Substitutions in a minibinder against a Corynebacterium DUF4232 domain-containing protein

The target is a DUF4232 domain-containing protein from Corynebacterium.

Target sequence: MPTAPPEVLQNDLPSESPAPEMAPETTGNREEDLASGTDKGACITENLEVVLANEQGAAGSRIFEVEFTNTGRKCEMIGFPGVSIIGDGVGRQIGAPANREPAGTDYVALNKGDSATATVTVSQAGAYDEAICSPTEADGLRVFPPANTNSVYVPIPGLTGCDNPDVSILSVGPVR

Starting binder sequence: NLEEIKEEIEKLFKEIDYYLEKGETKEAKKLLKKAYKLIFKATTMGYKKEANKIFDEAFKYFEKYERKKKEQ

All structures and binding effects described here are computed predictions, and none has been measured.

Round 1. The substitution K29→A, in helix 2 of the binder, reduces predicted binding relative to the starting design. K29 forms a salt bridge with target D88 and lies against V90 in the same loop. Alanine has neither the charge nor the reach of lysine, which may explain the loss, although the variant cannot be placed reliably on the target. The starting design remains the reference, the best design so far.

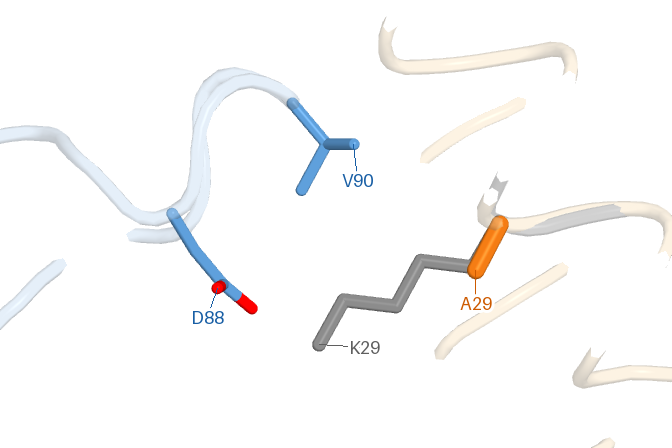
K29→A overlaid on the earlier pose near target D88 and V90, with the old side chain gray, the new one orange and target residues blue. Dashes in these pictures mark polar contacts in a single prediction; the text follows the consensus of the predictions, so the two can differ.

Round 2. With N52→Y and D56→H together in helix 3, the design ranks lower. In the reference, binder N52 rests on target V152, and binder D56 hydrogen-bonds to target N150. Rings may fit poorly in place of these short polar side chains, but the variant's pose is uncertain and neither substitution can be blamed alone. Both are dropped.

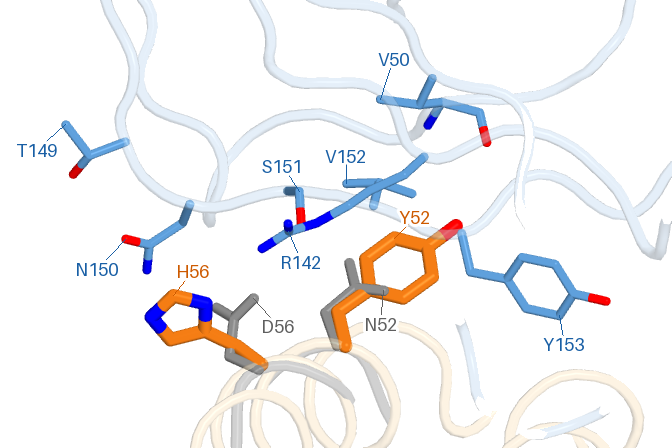
N52→Y and D56→H overlaid on the earlier pose, with target residues including N150, S151 and V152.

Round 3. E66→D, in helix 3, leaves predicted binding essentially unchanged. Neither side chain makes a stable contact with the target here, so shortening the acid by one methylene plausibly matters little. The reference keeps E66.

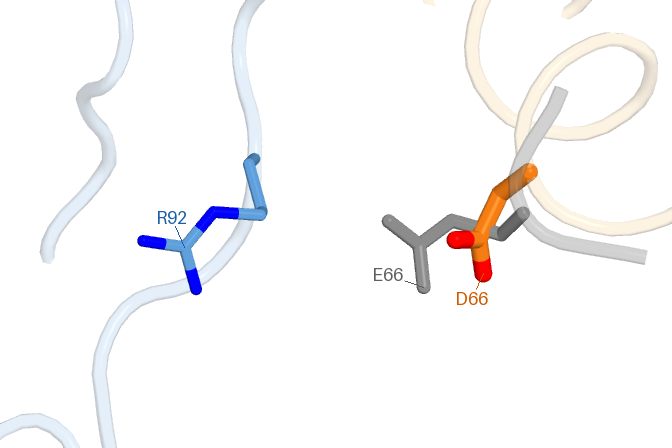
E66→D, shown with target R92.

Round 4. Predicted affinity rises with Y36→F in helix 2. The tyrosine lies over target G89, V90 and G91 and hydrogen-bonds to the V90 backbone. Phenylalanine gives up that bond but stays against G89 and V90, while binder F59 gains a contact with target I86. The loop appears to favor the nonpolar ring, and the hydroxyl's bond may not repay the cost of removing it from water. The variant becomes the reference.

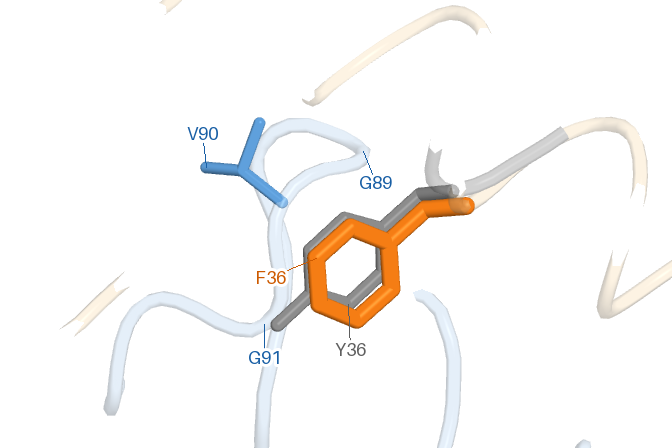
Y36→F beside target G89, V90 and G91.

Round 5. F62→A, in helix 3, greatly improves predicted binding. The phenylalanine touches target V90, G91 and R92, whereas alanine reaches only G91. Elsewhere, binder K53 gains a salt bridge with target E46 and binder D56 a hydrogen bond to target S151, while binder K29 and K48 lose contact with target V90 and V51, respectively. One interpretation is that the bulky ring, despite its contacts, keeps the helix from settling onto the target. A62 is carried forward.

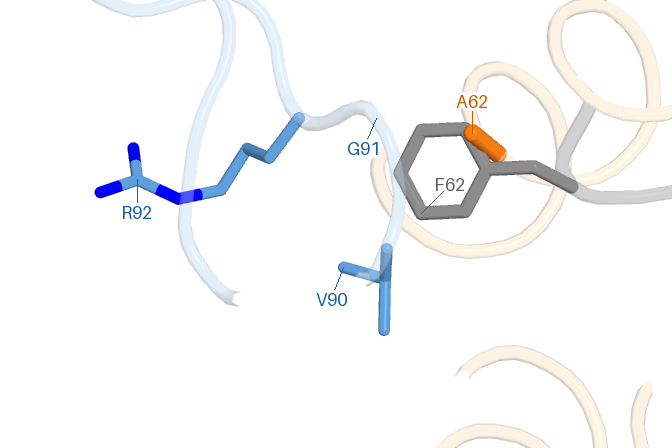
F62→A beside target V90, G91 and R92.

Round 6. N52→F ranks far lower than the reference. The ring keeps the asparagine's contact with target V152 and adds T45 and E46. However, binder K53 loses its salt bridge with target E46, and binder D56 its hydrogen bond to target S151. A large hydrophobic group probably crowds this largely polar patch, so the added contacts bring no net benefit. N52 is retained.

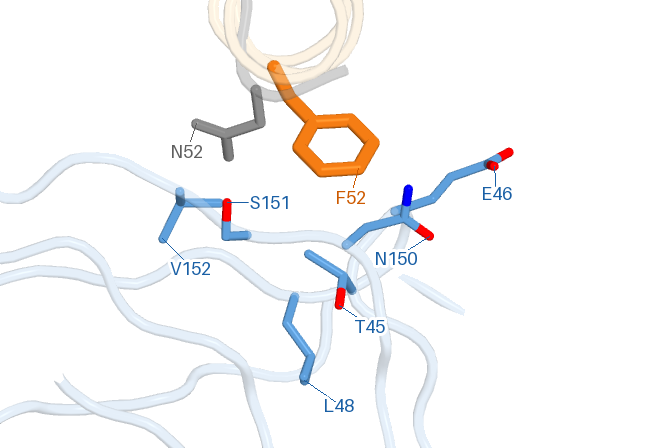
N52→F, with target residues including T45, E46 and V152.

Round 7. Predicted affinity falls sharply with F59→E in helix 3. The phenylalanine sits among target I86, G91, R142 and Y153. Of these, glutamate keeps only R142, with which it forms a salt bridge, and the binder shifts, losing its links to target E46 and the S151 backbone. The new charge pair apparently cannot replace the ring's broad nonpolar packing. The reference keeps F59.

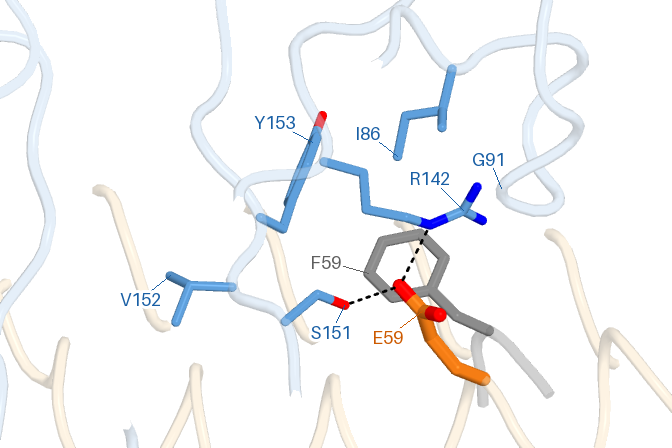
F59→E, with target residues including I86, G91, R142 and Y153.

Round 8. Combining L32→F in helix 2 with N52→W strongly reduces predicted binding. Binder residue 32 contacts target V90 before and after, whereas residue 52 leaves target V152 for E46 and N150. The binder moves, and its K53 no longer pairs with target E46. Excess bulk at position 52 would agree with round 6, but the effect of L32→F cannot be separated out. Neither substitution is kept.

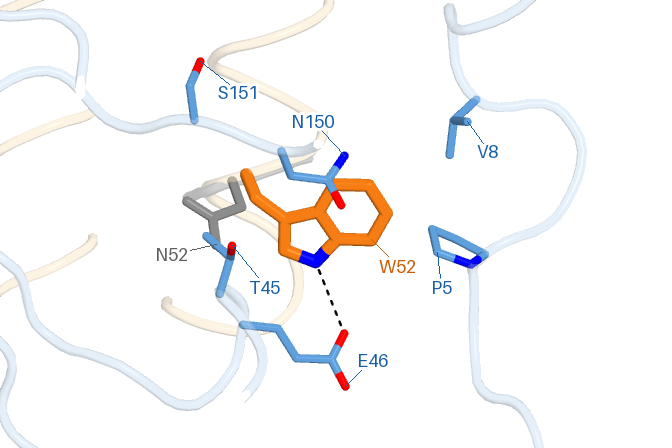
N52→W, with the old binder overlaid on the new pose and target residues including T45, E46 and N150.

Round 9. The design ranks higher with F55→Y in helix 3. Both rings lie against target Y153, and the only other difference is the loss of a hydrogen bond from binder D56 to target S151. The contacts therefore do not explain the gain. Y55 enters the reference.

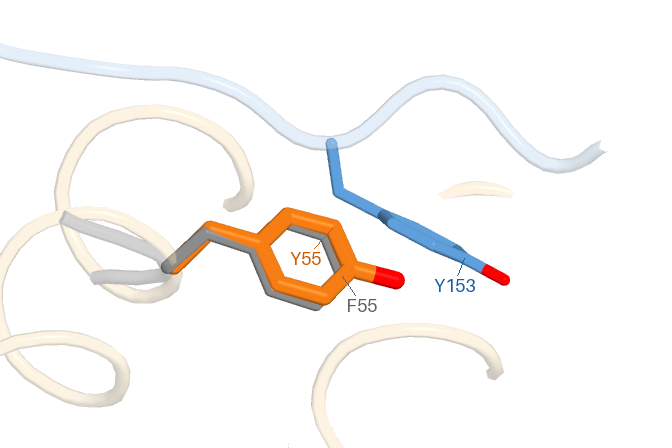
F55→Y beside target Y153.

Round 10. F36→L causes a large fall in predicted affinity. In the current reference the ring covers target V90 and G91, while leucine touches only V90. Glycine leaves the backbone exposed, and a flat ring, whether phenylalanine or tyrosine, probably lies along it better than a branched side chain does. F36 stays.

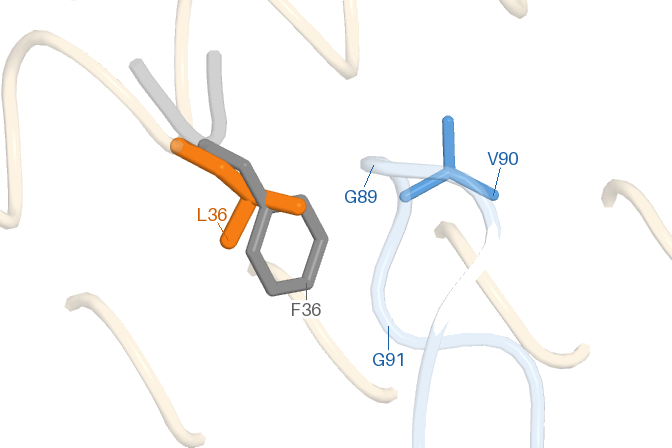
F36→L beside target G89, V90 and G91.

Round 11. Predicted binding is reduced by K49→N in helix 3. The lysine only grazes target E46 and N47, and the asparagine makes a similarly marginal contact with target T71. Binder K69 also comes close to the like-charged target R92. Less favorable electrostatics may contribute, although such slight contacts offer no firm explanation. The substitution is discarded.

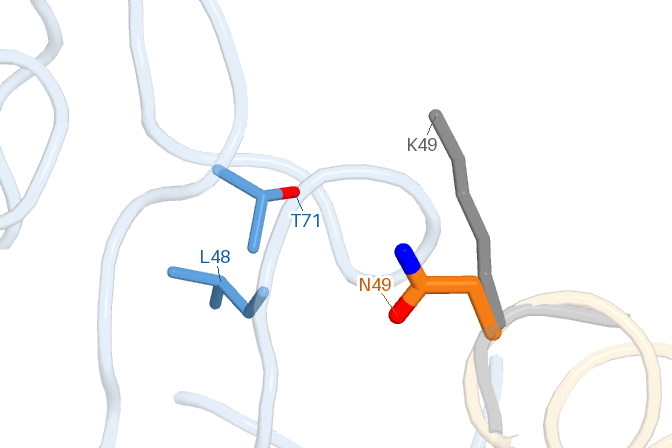
K49→N, with the old binder overlaid on the new pose near target L48 and T71.

Round 12. Together, N52→D and E63→D in helix 3 improve predicted binding. Binder residue 52 still rests on target V152, and residue 63 still forms a salt bridge with target R142. The first substitution adds a charge at nearly constant size, and the second shortens an existing acid. The unchanged contacts do not reveal which is responsible. Both pass into the reference.

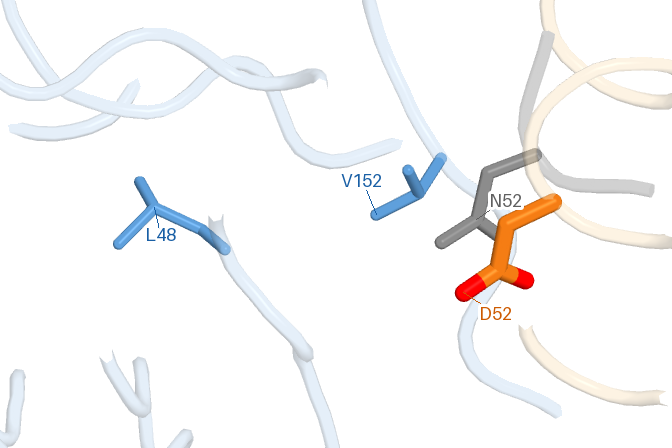
N52→D beside target L48 and V152.

Round 13. The reversion D63→E ranks about level with the reference. Either acid pairs with target R142, whose long, flexible side chain can presumably accommodate both lengths. Because this variant retains D52, the comparison points to N52→D as the main source of the gain in round 12. The reference keeps D63.

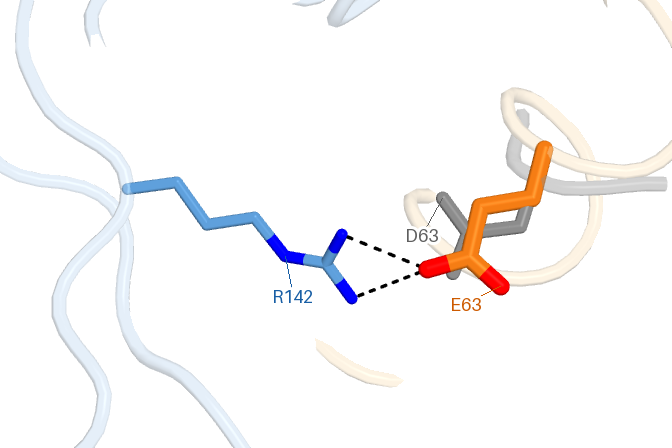
D63→E beside target R142.

Round 14. With K53→A in helix 3, predicted affinity is about the same. The lysine's salt bridge with target E46 disappears, and alanine makes no lasting contact in its place. The bridge thus seems to contribute little, as is common for charge pairs exposed to water, and its loss is unlikely to explain rounds 6 to 8. K53 remains in the reference.

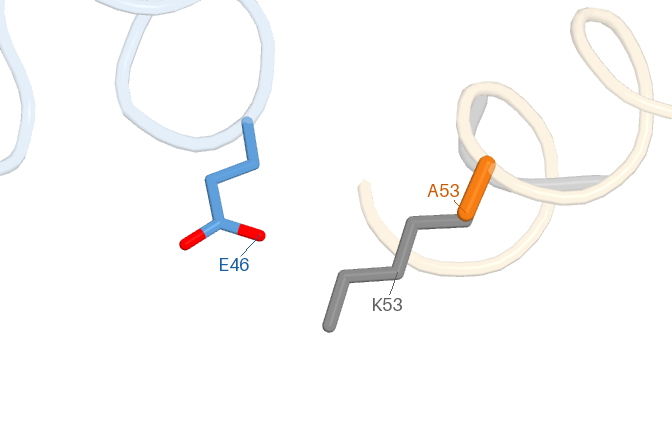
K53→A, shown with target E46.

Round 15. F59→L ranks far lower. Leucine retains contact with target G91 and R142 but loses I86 and Y153, and the binder changes position. Glutamate loses the same partners in round 7, which suggests that this site needs the ring's breadth and flat shape, and that hydrophobicity alone is insufficient. F59 is kept.

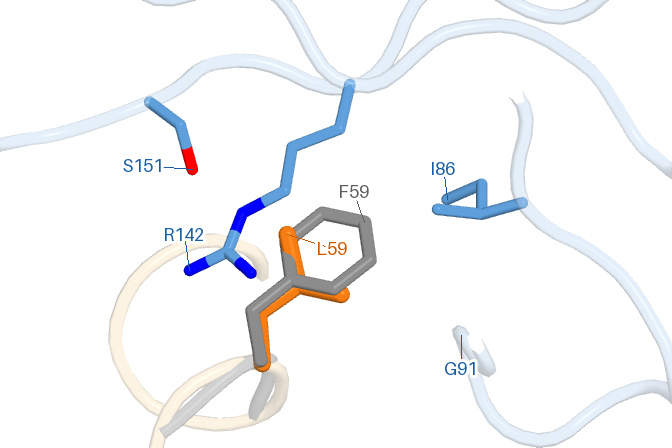
F59→L, with the old binder overlaid on the new pose near target I86, G91, R142 and S151.

Round 16. Predicted binding is greatly reduced when L32→V is paired with F59→N. In the reference, binder L32 touches target V90, and binder F59 spans target I86, G91, R142 and Y153. The variant has no dependable pose from which to read new contacts. Removal of the ring is a plausible cause given rounds 7 and 15, but the shorter side chain at position 32 may also contribute. Both substitutions are rejected.

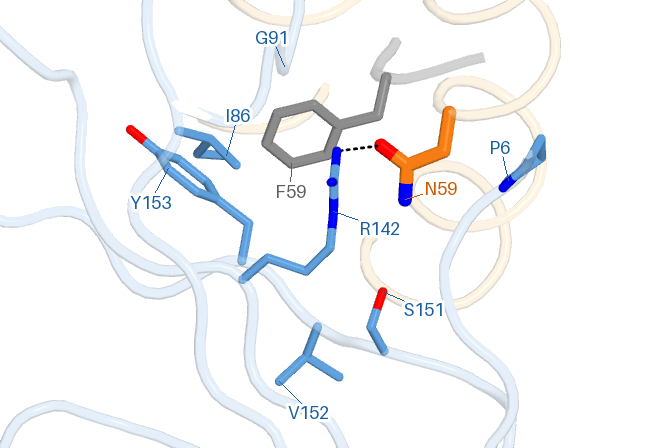
F59→N, with target residues including I86, G91, R142 and Y153.

The best design overall is the reference established in round 12, which carries Y36→F, N52→D, F55→Y, F62→A and E63→D. It ranks far higher than the starting design, and its interface is predicted with confidence.

Final binder sequence: NLEEIKEEIEKLFKEIDYYLEKGETKEAKKLLKKAFKLIFKATTMGYKKEADKIYDEAFKYADKYERKKKEQ

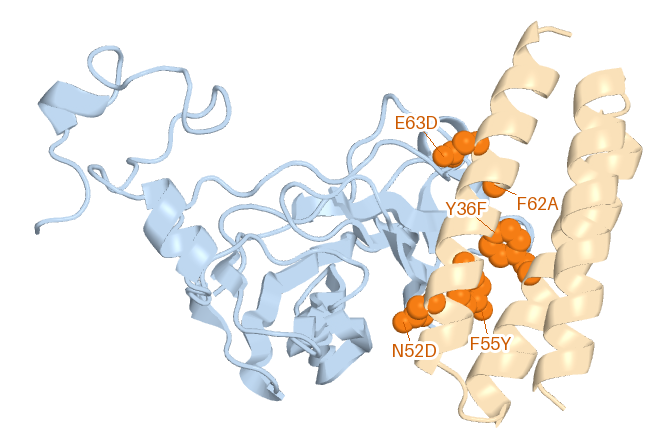
The final complex, with the target pale blue, the binder pale orange and side chains that differ from the start as orange spheres.

The predictions favor a binder that lays aromatic rings on two neighboring parts of this target. Binder F36 covers the target's G89–V90–G91 loop, with binder K29, L32 and K33 gathered around target V90. Phenylalanine ranks above tyrosine at position 36 and far above leucine, and lysine is preferred to alanine at position 29. Binder F59 links that loop to the target's strand residues I86, R142 and Y153, and every design lacking this ring ranks far lower. Beside it, tyrosine is favored over phenylalanine at position 55, against target Y153.

Around these rings, the predictions favor compact side chains: alanine at binder position 62 and aspartate at position 52, against target V152. Binder D56 hydrogen-bonds to target N150 and the S151 backbone, although it is never varied alone. Either acid serves at position 63, opposite target R142, lysine is preferred to asparagine at position 49, and the salt bridge from binder K53 appears dispensable. The changes to avoid, on these predictions, are bulky rings at positions 52 and 62 and the removal of rings at positions 36 and 59, even when the replacement offers extra contacts or a new salt bridge.